Client: Which surface of the target, a putative pterin-4-alpha-carbinolamine dehydratase, does this antibody Fv cover?

Target: MSDKLSDTARKTTLEPLLENGWSMVEGRDAIHKEFKFGDFTEAFGFMTRAAIWAEKWNHHPEWFNVYNKVQITLTTHDVDGLSSLDVKLARKFDGLVG

Starting design: VH: QVQLQESGPGLVKPSETLSLTCTVSGFSSGRLFLHWVRQAPGKGLEWLGVIDYDGKTHYNTPFTSRLTISVDTSKNQFSLKLSSVTAADTAVYYCARVQPGKGIHWGQGTLVTVSS VL: EIVLTQSPDFQSVTPKEKVTITCRASQSIDLYLHWYQQKPDQSPKLLIKHASRLESGIPSRFSGSGSGTDFTLTINSLEAEDAATYYCQQNLNYPYTFGQGTKLEIK

This is the structural model for those sequences.
Amino acid sequence: MSDKLSDTARKTTLEPLLENGWSMVEGRDAIHKEFKFGDFTEAFGFMTRAAIWAEKWNHHPEWFNVYNKVQITLTTHDVDGLSSLDVKLARKFDGLVG
Amino acid sequence: QVQLQESGPGLVKPSETLSLTCTVSGFSSGRLFLHWVRQAPGKGLEWLGVIDYDGKTHYNTPFTSRLTISVDTSKNQFSLKLSSVTAADTAVYYCARVQPGKGIHWGQGTLVTVSS
Amino acid sequence: EIVLTQSPDFQSVTPKEKVTITCRASQSIDLYLHWYQQKPDQSPKLLIKHASRLESGIPSRFSGSGSGTDFTLTINSLEAEDAATYYCQQNLNYPYTFGQGTKLEIK
């Protein structure tokens, strides 16, 4: 069970994610990033790899794909906001782009 | 076309305030993070802190009482003030710009010497 | 605070040889490890981002590997122009930190 991010964790772990391309969603305690690829096959391949980790950690993104773009939103409904698992999954997704 | 230019006095007396600016040209919109990093002569790189375009800051722990980083968005100008300086604050000071999706760009650096 | 420890501190190497520099983090930083090159009187120059992604314009003889706590920068065929100090840097958590540096000289 993940707890809602503390104020300290927000300052030290969440803020660096914003430098890595994540943004706060207006009106929600959630983070969002648009990933852009060369074509649909690259985008779908990324989604497939991301899905493996999402299932492994039993924590699933809200996401949308059109052609070469994948928009991902992360939040934890159980705590009505961001948890450490959202940060962990965001980091994993950033790593899969490489 | 984004360019960074540090400026400020090269000599500061002990106990006074070191004051530097970093002007970012070629930036028009989007998220921008401006970092300050310093390097004492012959030493490694030391991260001082960061400010975003909205003015939110984080300072490295040893500097929280002496360091102020600010932004003037009308001039795209970022400022660093370090109070109560000693010889240990002698260093080359760099600003570095991070724009998500566009990587990092470093300024040329400016040497600040703290001496009577 | 996340401490990055580089090895070696200094290395004198022959051109065309393979060079390996390591960076060990005091706790896991996932893939948020970056490598910089700094030549005398110059600003740091980003070589590798996110452990293994080569920055645009950087020669392919540079490569990076690792994840978690153990990271490696490799120069596969050293050129004279590669004489510099190399730093690893993490941006997983504030405060951001750098390794102490590895100075590379040409024999």
């Amino acid at each position: 069970m993940s707890d809602k991010l503390s104020d300290t964790a927000r300052k030290t772990t969440l803020e660096p994610l914003l430098e890595n391309g994540w943004s706060m969603v207006e009106g929600r305690d959630a983070i969002h990033k648009e990933f852009k690829f060369g074509d649909f096959t690259e985008a779908f391949g990324f989604m497939t790899r991301a899905a493996i980790w999402a299932e492994k950690w039993n924590h699933h993104p809200e996401w949308f794909n059109v052609y070469n773009k994948v928009q991902i939103t992360l939040t934890t409904h159980d705590v009505d906001g961001l948890s450490s698992l959202d940060v962990k999954l965001a980091r994993k997704f950033d790593g899969l782009v490489g | 076309q984004v360019q960074l230019q540090e400026s400020g006095p090269g000599l500061v007396k002990p106990s006074e305030t070191l004051s530097l600016t970093c002007t970012v040209s070629g930036f028009s919109s989007g998220r921008l993070f401006l970092h300050w990093v310093r390097q004492a002569p012959g030493k490694g790189l030391e991260w001082l802190g960061v400010i975003d375009y909205d003015g939110k800051t984080h300072y490295n722990t040893p500097f929280t009482s002496r360091l102020t980083i600010s932004v003037d968005t009308s001039k795209n100008q970022f400022s660093l003030k370090l109070s109560s300086v000693t010889a240990a604050d002698t260093a080359v000071y760099y600003c570095a710009r991070v724009q998500p999706g566009k990587g990092i760009h470093w300024g040329q650096g400016t040497l600040v010497t703290v001496s009577s | 605070e996340i401490v990055l420890t580089q090895s070696p501190d200094f290395q004198s190497v022959t051109p065309k040889e393979k060079v390996t520099i390591t960076c060990r983090a005091s706790q896991s930083i996932d893939l948020y490890l970056h490598w910089y090159q700094q030549k005398p009187d110059q600003s740091p120059k980003l070589l590798i981002k996110h452990a293994s992604r080569l920055e645009s314009g950087i020669p392919s003889r540079f490569s990076g590997s690792g994840s978690g706590t153990d990271f490696t920068l490799t120069i596969n065929s050293l050129e004279a122009e590669d004489a510099a100090t190399y730093y690893c840097q993490q941006n997983l958590n504030y405060p951001y930190t750098f390794g102490q540096g590895t100075k590379l000289e040409i024999k």

Consultant: A mostly helical patch. Numbering each chain sequentially, the heavy chain meets target L18 and E19, while the light chain covers target T12, E15, P16, E19, N20, R91, D94 and G95. All structures and binding outcomes here are computed, not measured.

Client: Would the heavy H58W variant bind better or worse than the start?

Consultant: About the same, by prediction. In CDR-H2, histidine grazes target K11, whereas tryptophan rests against it. Heavy V98 gains contact with target E19 and light R53 hydrogen-bonds to the target V97 backbone, but light Y32 leaves target N20. The start remains the working design.

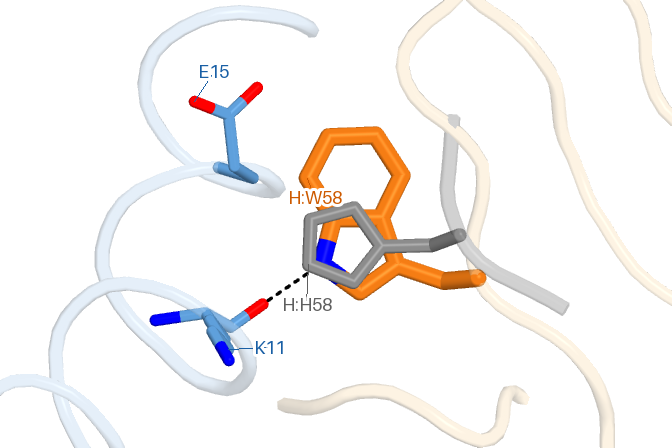
Heavy H58W near target K11 and E15, with the old side chain gray, the new one orange and target residues blue. These views use one predicted model apiece and draw its polar contacts as dashes; the discussion ignores those that don't recur across predictions.

Client: Briefly: light N91L and binding?

Consultant: It severely impairs predicted binding. This CDR-L3 asparagine hydrogen-bonds to target N20, which a leucine side chain cannot do. That may explain the loss, though the variant has no reliable modelled placement.

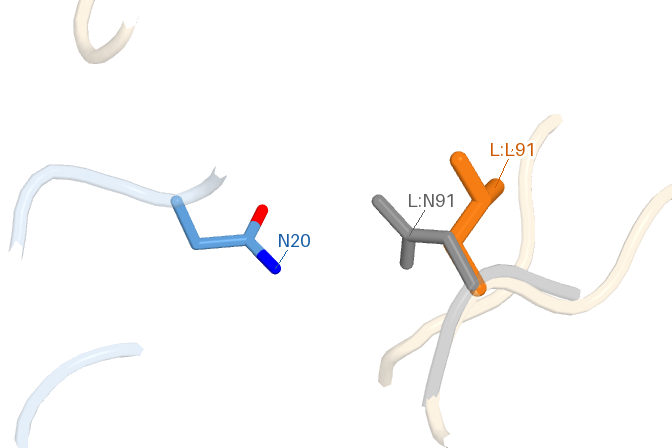
Light N91L laid onto the earlier design's pose, beside target N20.

Client: Does heavy R31Y make this a weaker binder?

Consultant: Yes, it is predicted to be far weaker. The CDR-H1 arginine only brushes target L18, and the tyrosine variant cannot be placed with confidence, so the contacts do not explain the drop.

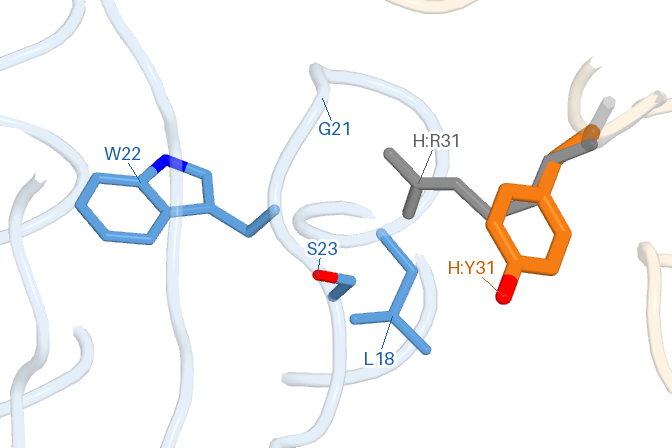
Heavy R31Y laid onto the earlier design's pose, near target L18, G21, W22 and S23.

Client: Describe the binding consequence of heavy F33N.

Consultant: Decline, predicted to be steep. The CDR-H1 phenylalanine lies against target L18 and E19. No dependable complex emerges with asparagine, which is probably too small and polar to replace the ring.

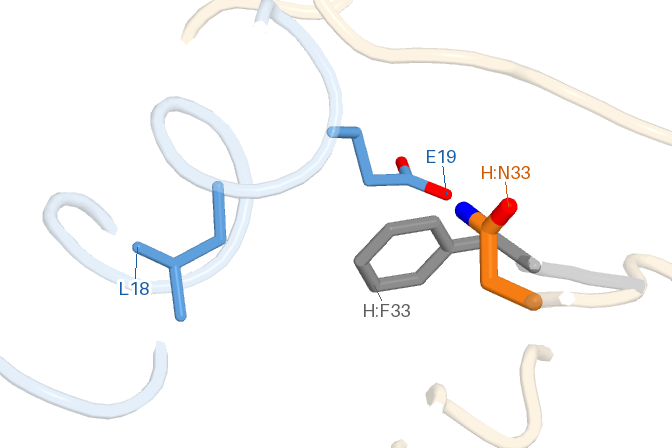
Heavy F33N overlaid on the earlier design's pose, with target L18 and E19.

Client: Would light Y32R bind better or worse than the working design?

Consultant: Far worse, as modelled. This CDR-L1 tyrosine touches target N20, R91 and D94 and hydrogen-bonds to the last. Arginine's placement is uncertain, but it lacks the ring and may bring unwelcome positive charge near target R91.

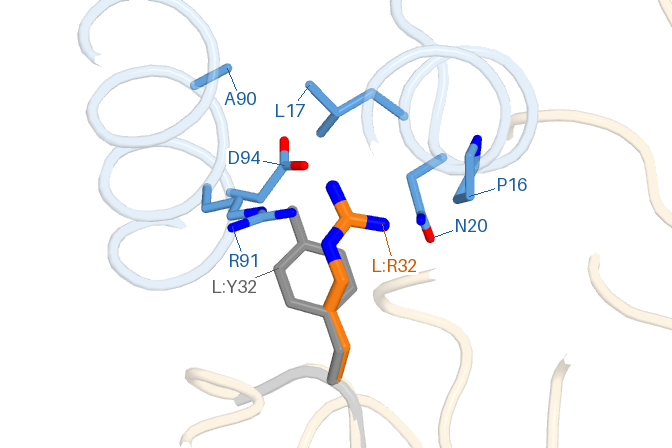
Light Y32R laid onto the earlier design's pose, with target residues including N20, R91 and D94.

Client: Briefly: light N91P and binding?

Consultant: A large predicted loss, with no trustworthy bound structure. Like leucine, proline removes the amide that bonds to target N20, suggesting that this bond matters. Proline could also distort CDR-L3.

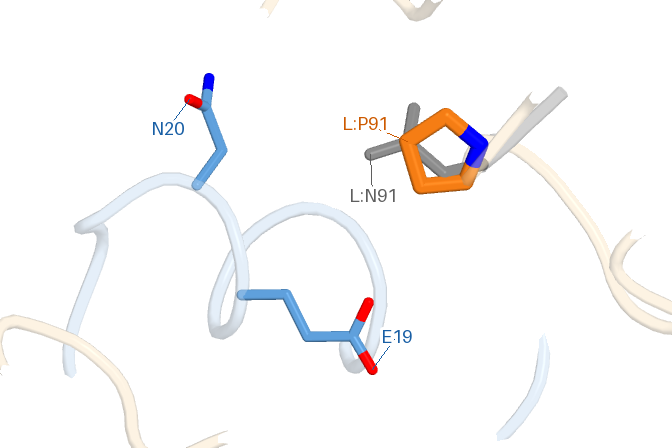
Light N91P with target E19 and N20.

Client: Does heavy V98G weaken binding?

Consultant: Yes, greatly, by prediction. The CDR-H3 valine hardly reaches target E19, so direct contact explains little, and the variant's binding geometry is unresolved. Glycine may loosen the loop.

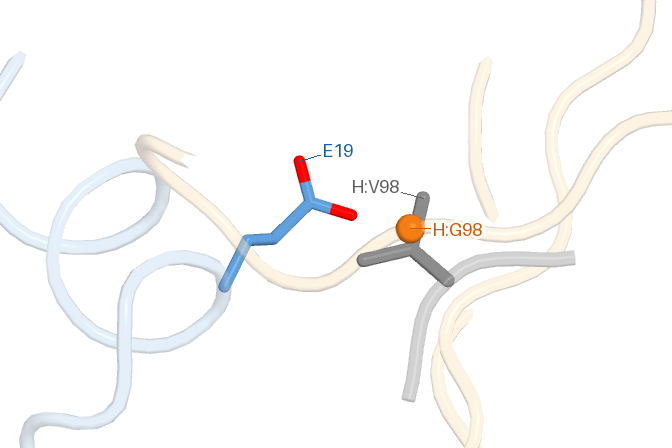
Heavy V98G overlaid on the earlier design's pose, beside target E19.

Client: A verdict on heavy D52R?

Consultant: Improvement, as computed. The CDR-H2 aspartate has no consistent target contact, whereas arginine forms a salt bridge with target E15. A longer, positive side chain plausibly suits that acidic spot. Heavy V98 also settles against target E19. The working design takes this substitution.

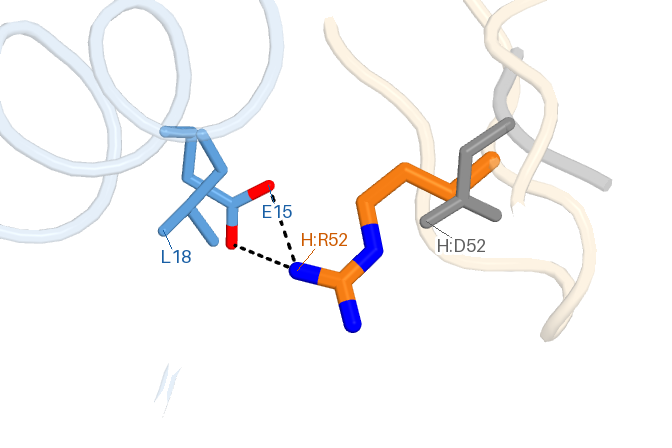
Heavy D52R with target E15 and L18.

Client: Would light Y94F bind better or worse than that design?

Consultant: Neither; predicted binding is about the same. Both CDR-L3 residues contact target E15 and P16 and form a backbone-to-backbone hydrogen bond with target T12. The hydroxyl seems dispensable, but tyrosine stays.

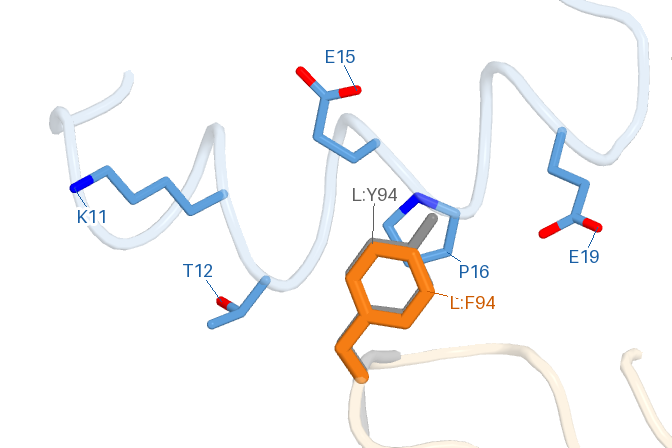
Light Y94F with target K11, T12, E15, P16 and E19.

Client: Briefly: light L31I and binding?

Consultant: It improves predicted binding. In CDR-L1, leucine contacts target G95, while isoleucine reaches target D94 too. Branching nearer the backbone may fit this stretch of helix more closely. The substitution is carried forward.

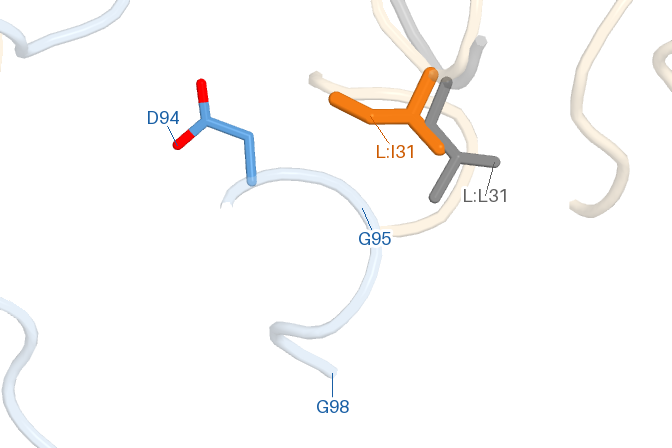
Light L31I with target D94, G95 and G98.

Client: Does light L92A make a weaker binder?

Consultant: No, a stronger one is predicted. The CDR-L3 leucine presses against target R91; alanine only skims it and target T12, T13 and P16. Meanwhile light D30 gains a salt bridge with target R91, so trimming the side chain may let the charges pair. Alanine joins the working design.

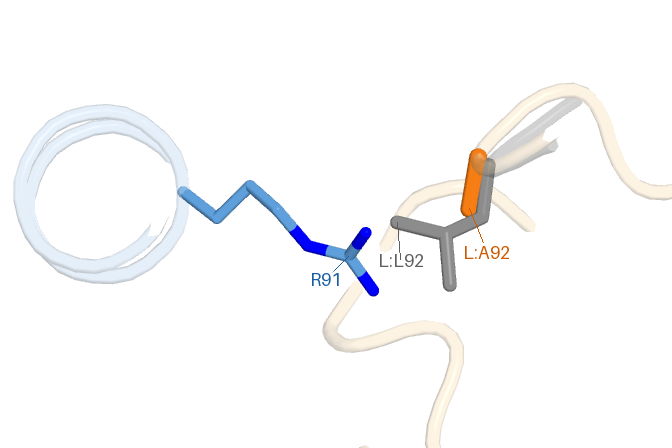
Light L92A beside target R91.

Client: Sum up heavy F33H.

Consultant: Decline, by prediction. Histidine keeps contact with target E19 and adds a hydrogen bond there, but loses target L18. Heavy P100 also leaves target E19, and heavy H58 loses a hydrogen bond that the working design makes to target E15, although light Y94 gains contact with that glutamate. Together with the asparagine result, this suggests the site prefers a hydrophobic ring. Phenylalanine stays.

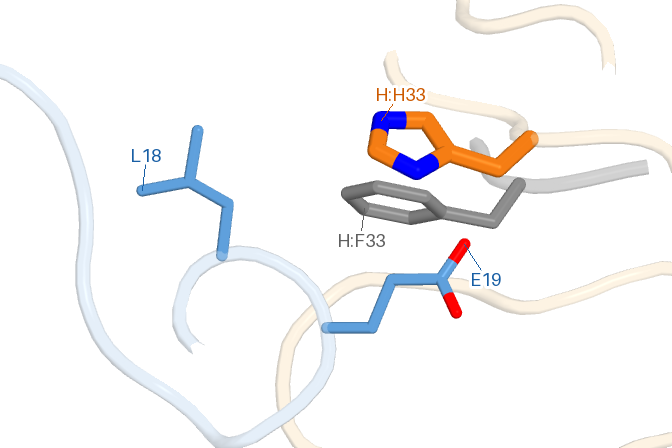
Heavy F33H with target L18 and E19.

Client: Would heavy L34Y bind better or worse?

Consultant: About the same is expected. Neither residue at this CDR-H1 position steadily touches the target. Light Y94 picks up contact with target E15 without evident benefit, and leucine is retained.

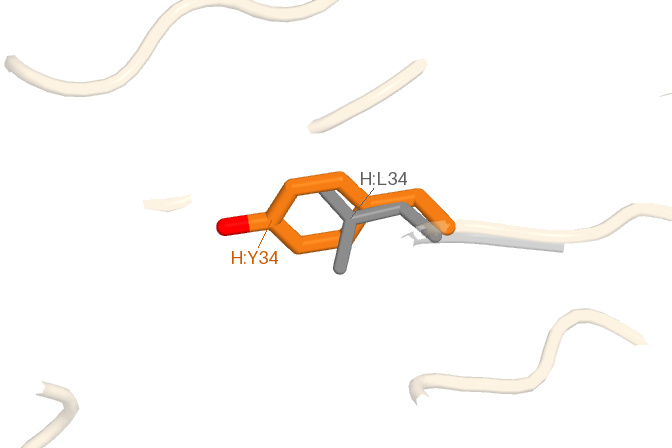
Heavy L34Y, with no target residue close enough to draw.

Client: Briefly: light Y94W and binding?

Consultant: It impairs modelled binding. Tryptophan keeps the backbone bond to target T12 and contact with target P16, adding target E15, and heavy G101 gains a backbone bond with target E19. However, light Y96 loses its packing against target P16 and E19, and heavy H58 its bond to target E15. Since phenylalanine is tolerated, the larger ring may be disturbing its neighbours. Tyrosine stays.

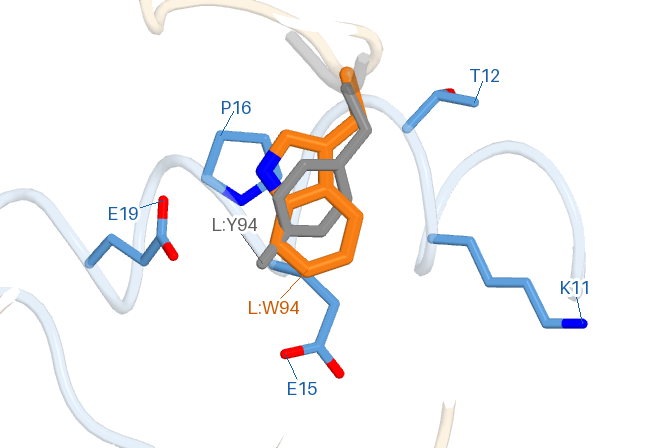
Light Y94W with target K11, T12, E15, P16 and E19.

Client: Does light I31K weaken binding?

Consultant: No, predicted binding is essentially unchanged. Lysine still touches target G95 and hydrogen-bonds to its backbone, but gives up target D94. At target E15, light Y94 gains contact while heavy H58 loses its bond. These changes may cancel, and isoleucine is kept.

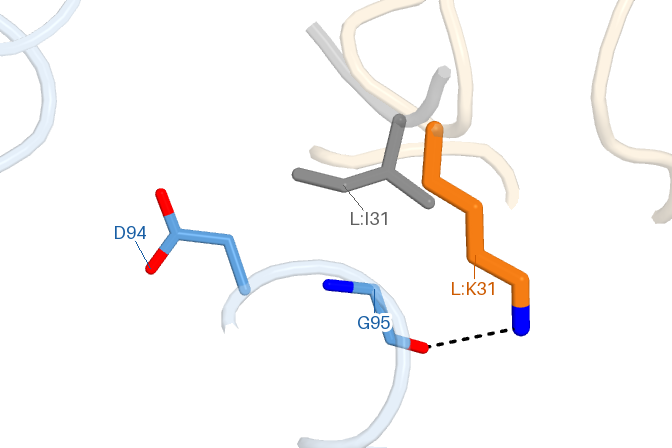
Light I31K with target D94 and G95.

Client: What is the binding consequence of light D30Q?

Consultant: None to speak of, as computed. In CDR-L1, glutamine stays against target R91, replacing the salt bridge with a hydrogen bond, and light Y32 gains contact with target L17. A neutral polar partner apparently suffices, though the working design keeps aspartate.

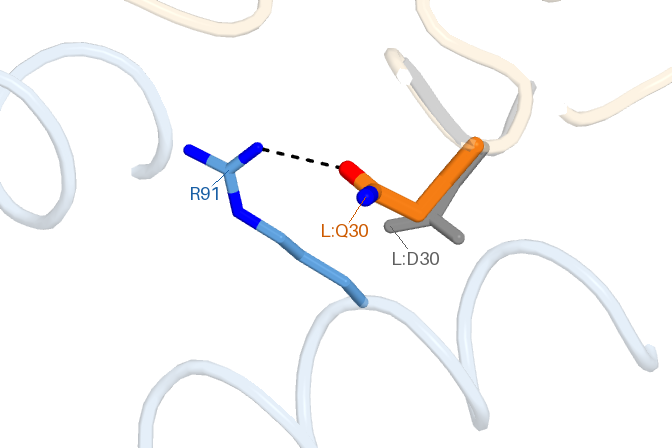
Light D30Q beside target R91.

Client: Which design comes out best overall?

Consultant: The one carrying heavy D52R, light L31I and light L92A. It is predicted to bind far better than the start, with a confidently modelled interface.

Final design: VH: QVQLQESGPGLVKPSETLSLTCTVSGFSSGRLFLHWVRQAPGKGLEWLGVIRYDGKTHYNTPFTSRLTISVDTSKNQFSLKLSSVTAADTAVYYCARVQPGKGIHWGQGTLVTVSS VL: EIVLTQSPDFQSVTPKEKVTITCRASQSIDIYLHWYQQKPDQSPKLLIKHASRLESGIPSRFSGSGSGTDFTLTINSLEAEDAATYYCQQNANYPYTFGQGTKLEIK

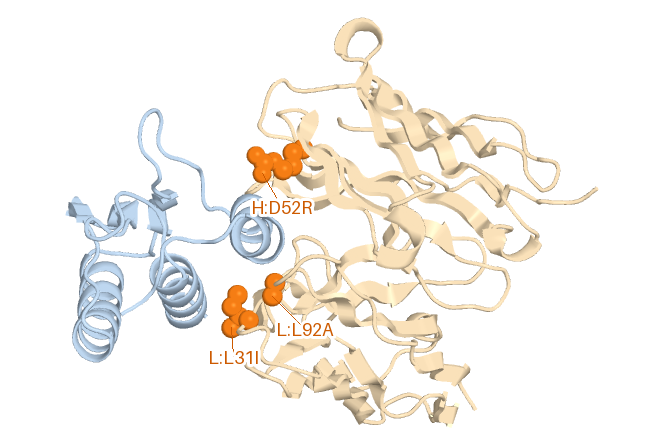
The whole final complex, with the target pale blue, the binder pale orange and side chains that differ from the start as orange spheres.

Client: So what does this target want from a binder?

Consultant: The predictions favor matched polar partners surrounded by aromatic packing. Target E15 takes positive heavy R52 and a hydrogen bond from heavy H58. Target E19 bonds to heavy H35 and light Y96, target N20 to light N91 and H50, and target R91 to light N93 and D30, where glutamine also serves.

For packing, they favor a hydrophobic ring at heavy 33 against target L18, tyrosine at light 32 against target R91 and D94, and tyrosine or phenylalanine at light 94 over target P16. Light 31 suits isoleucine or lysine, and light 92 does better with small alanine than with leucine.

They disfavor leucine or proline at light 91, asparagine or histidine at heavy 33, arginine at light 32 and tryptophan at light 94. Heavy R31Y and V98G are also substitutions to avoid: a residue that scarcely touches the target is not necessarily free to change.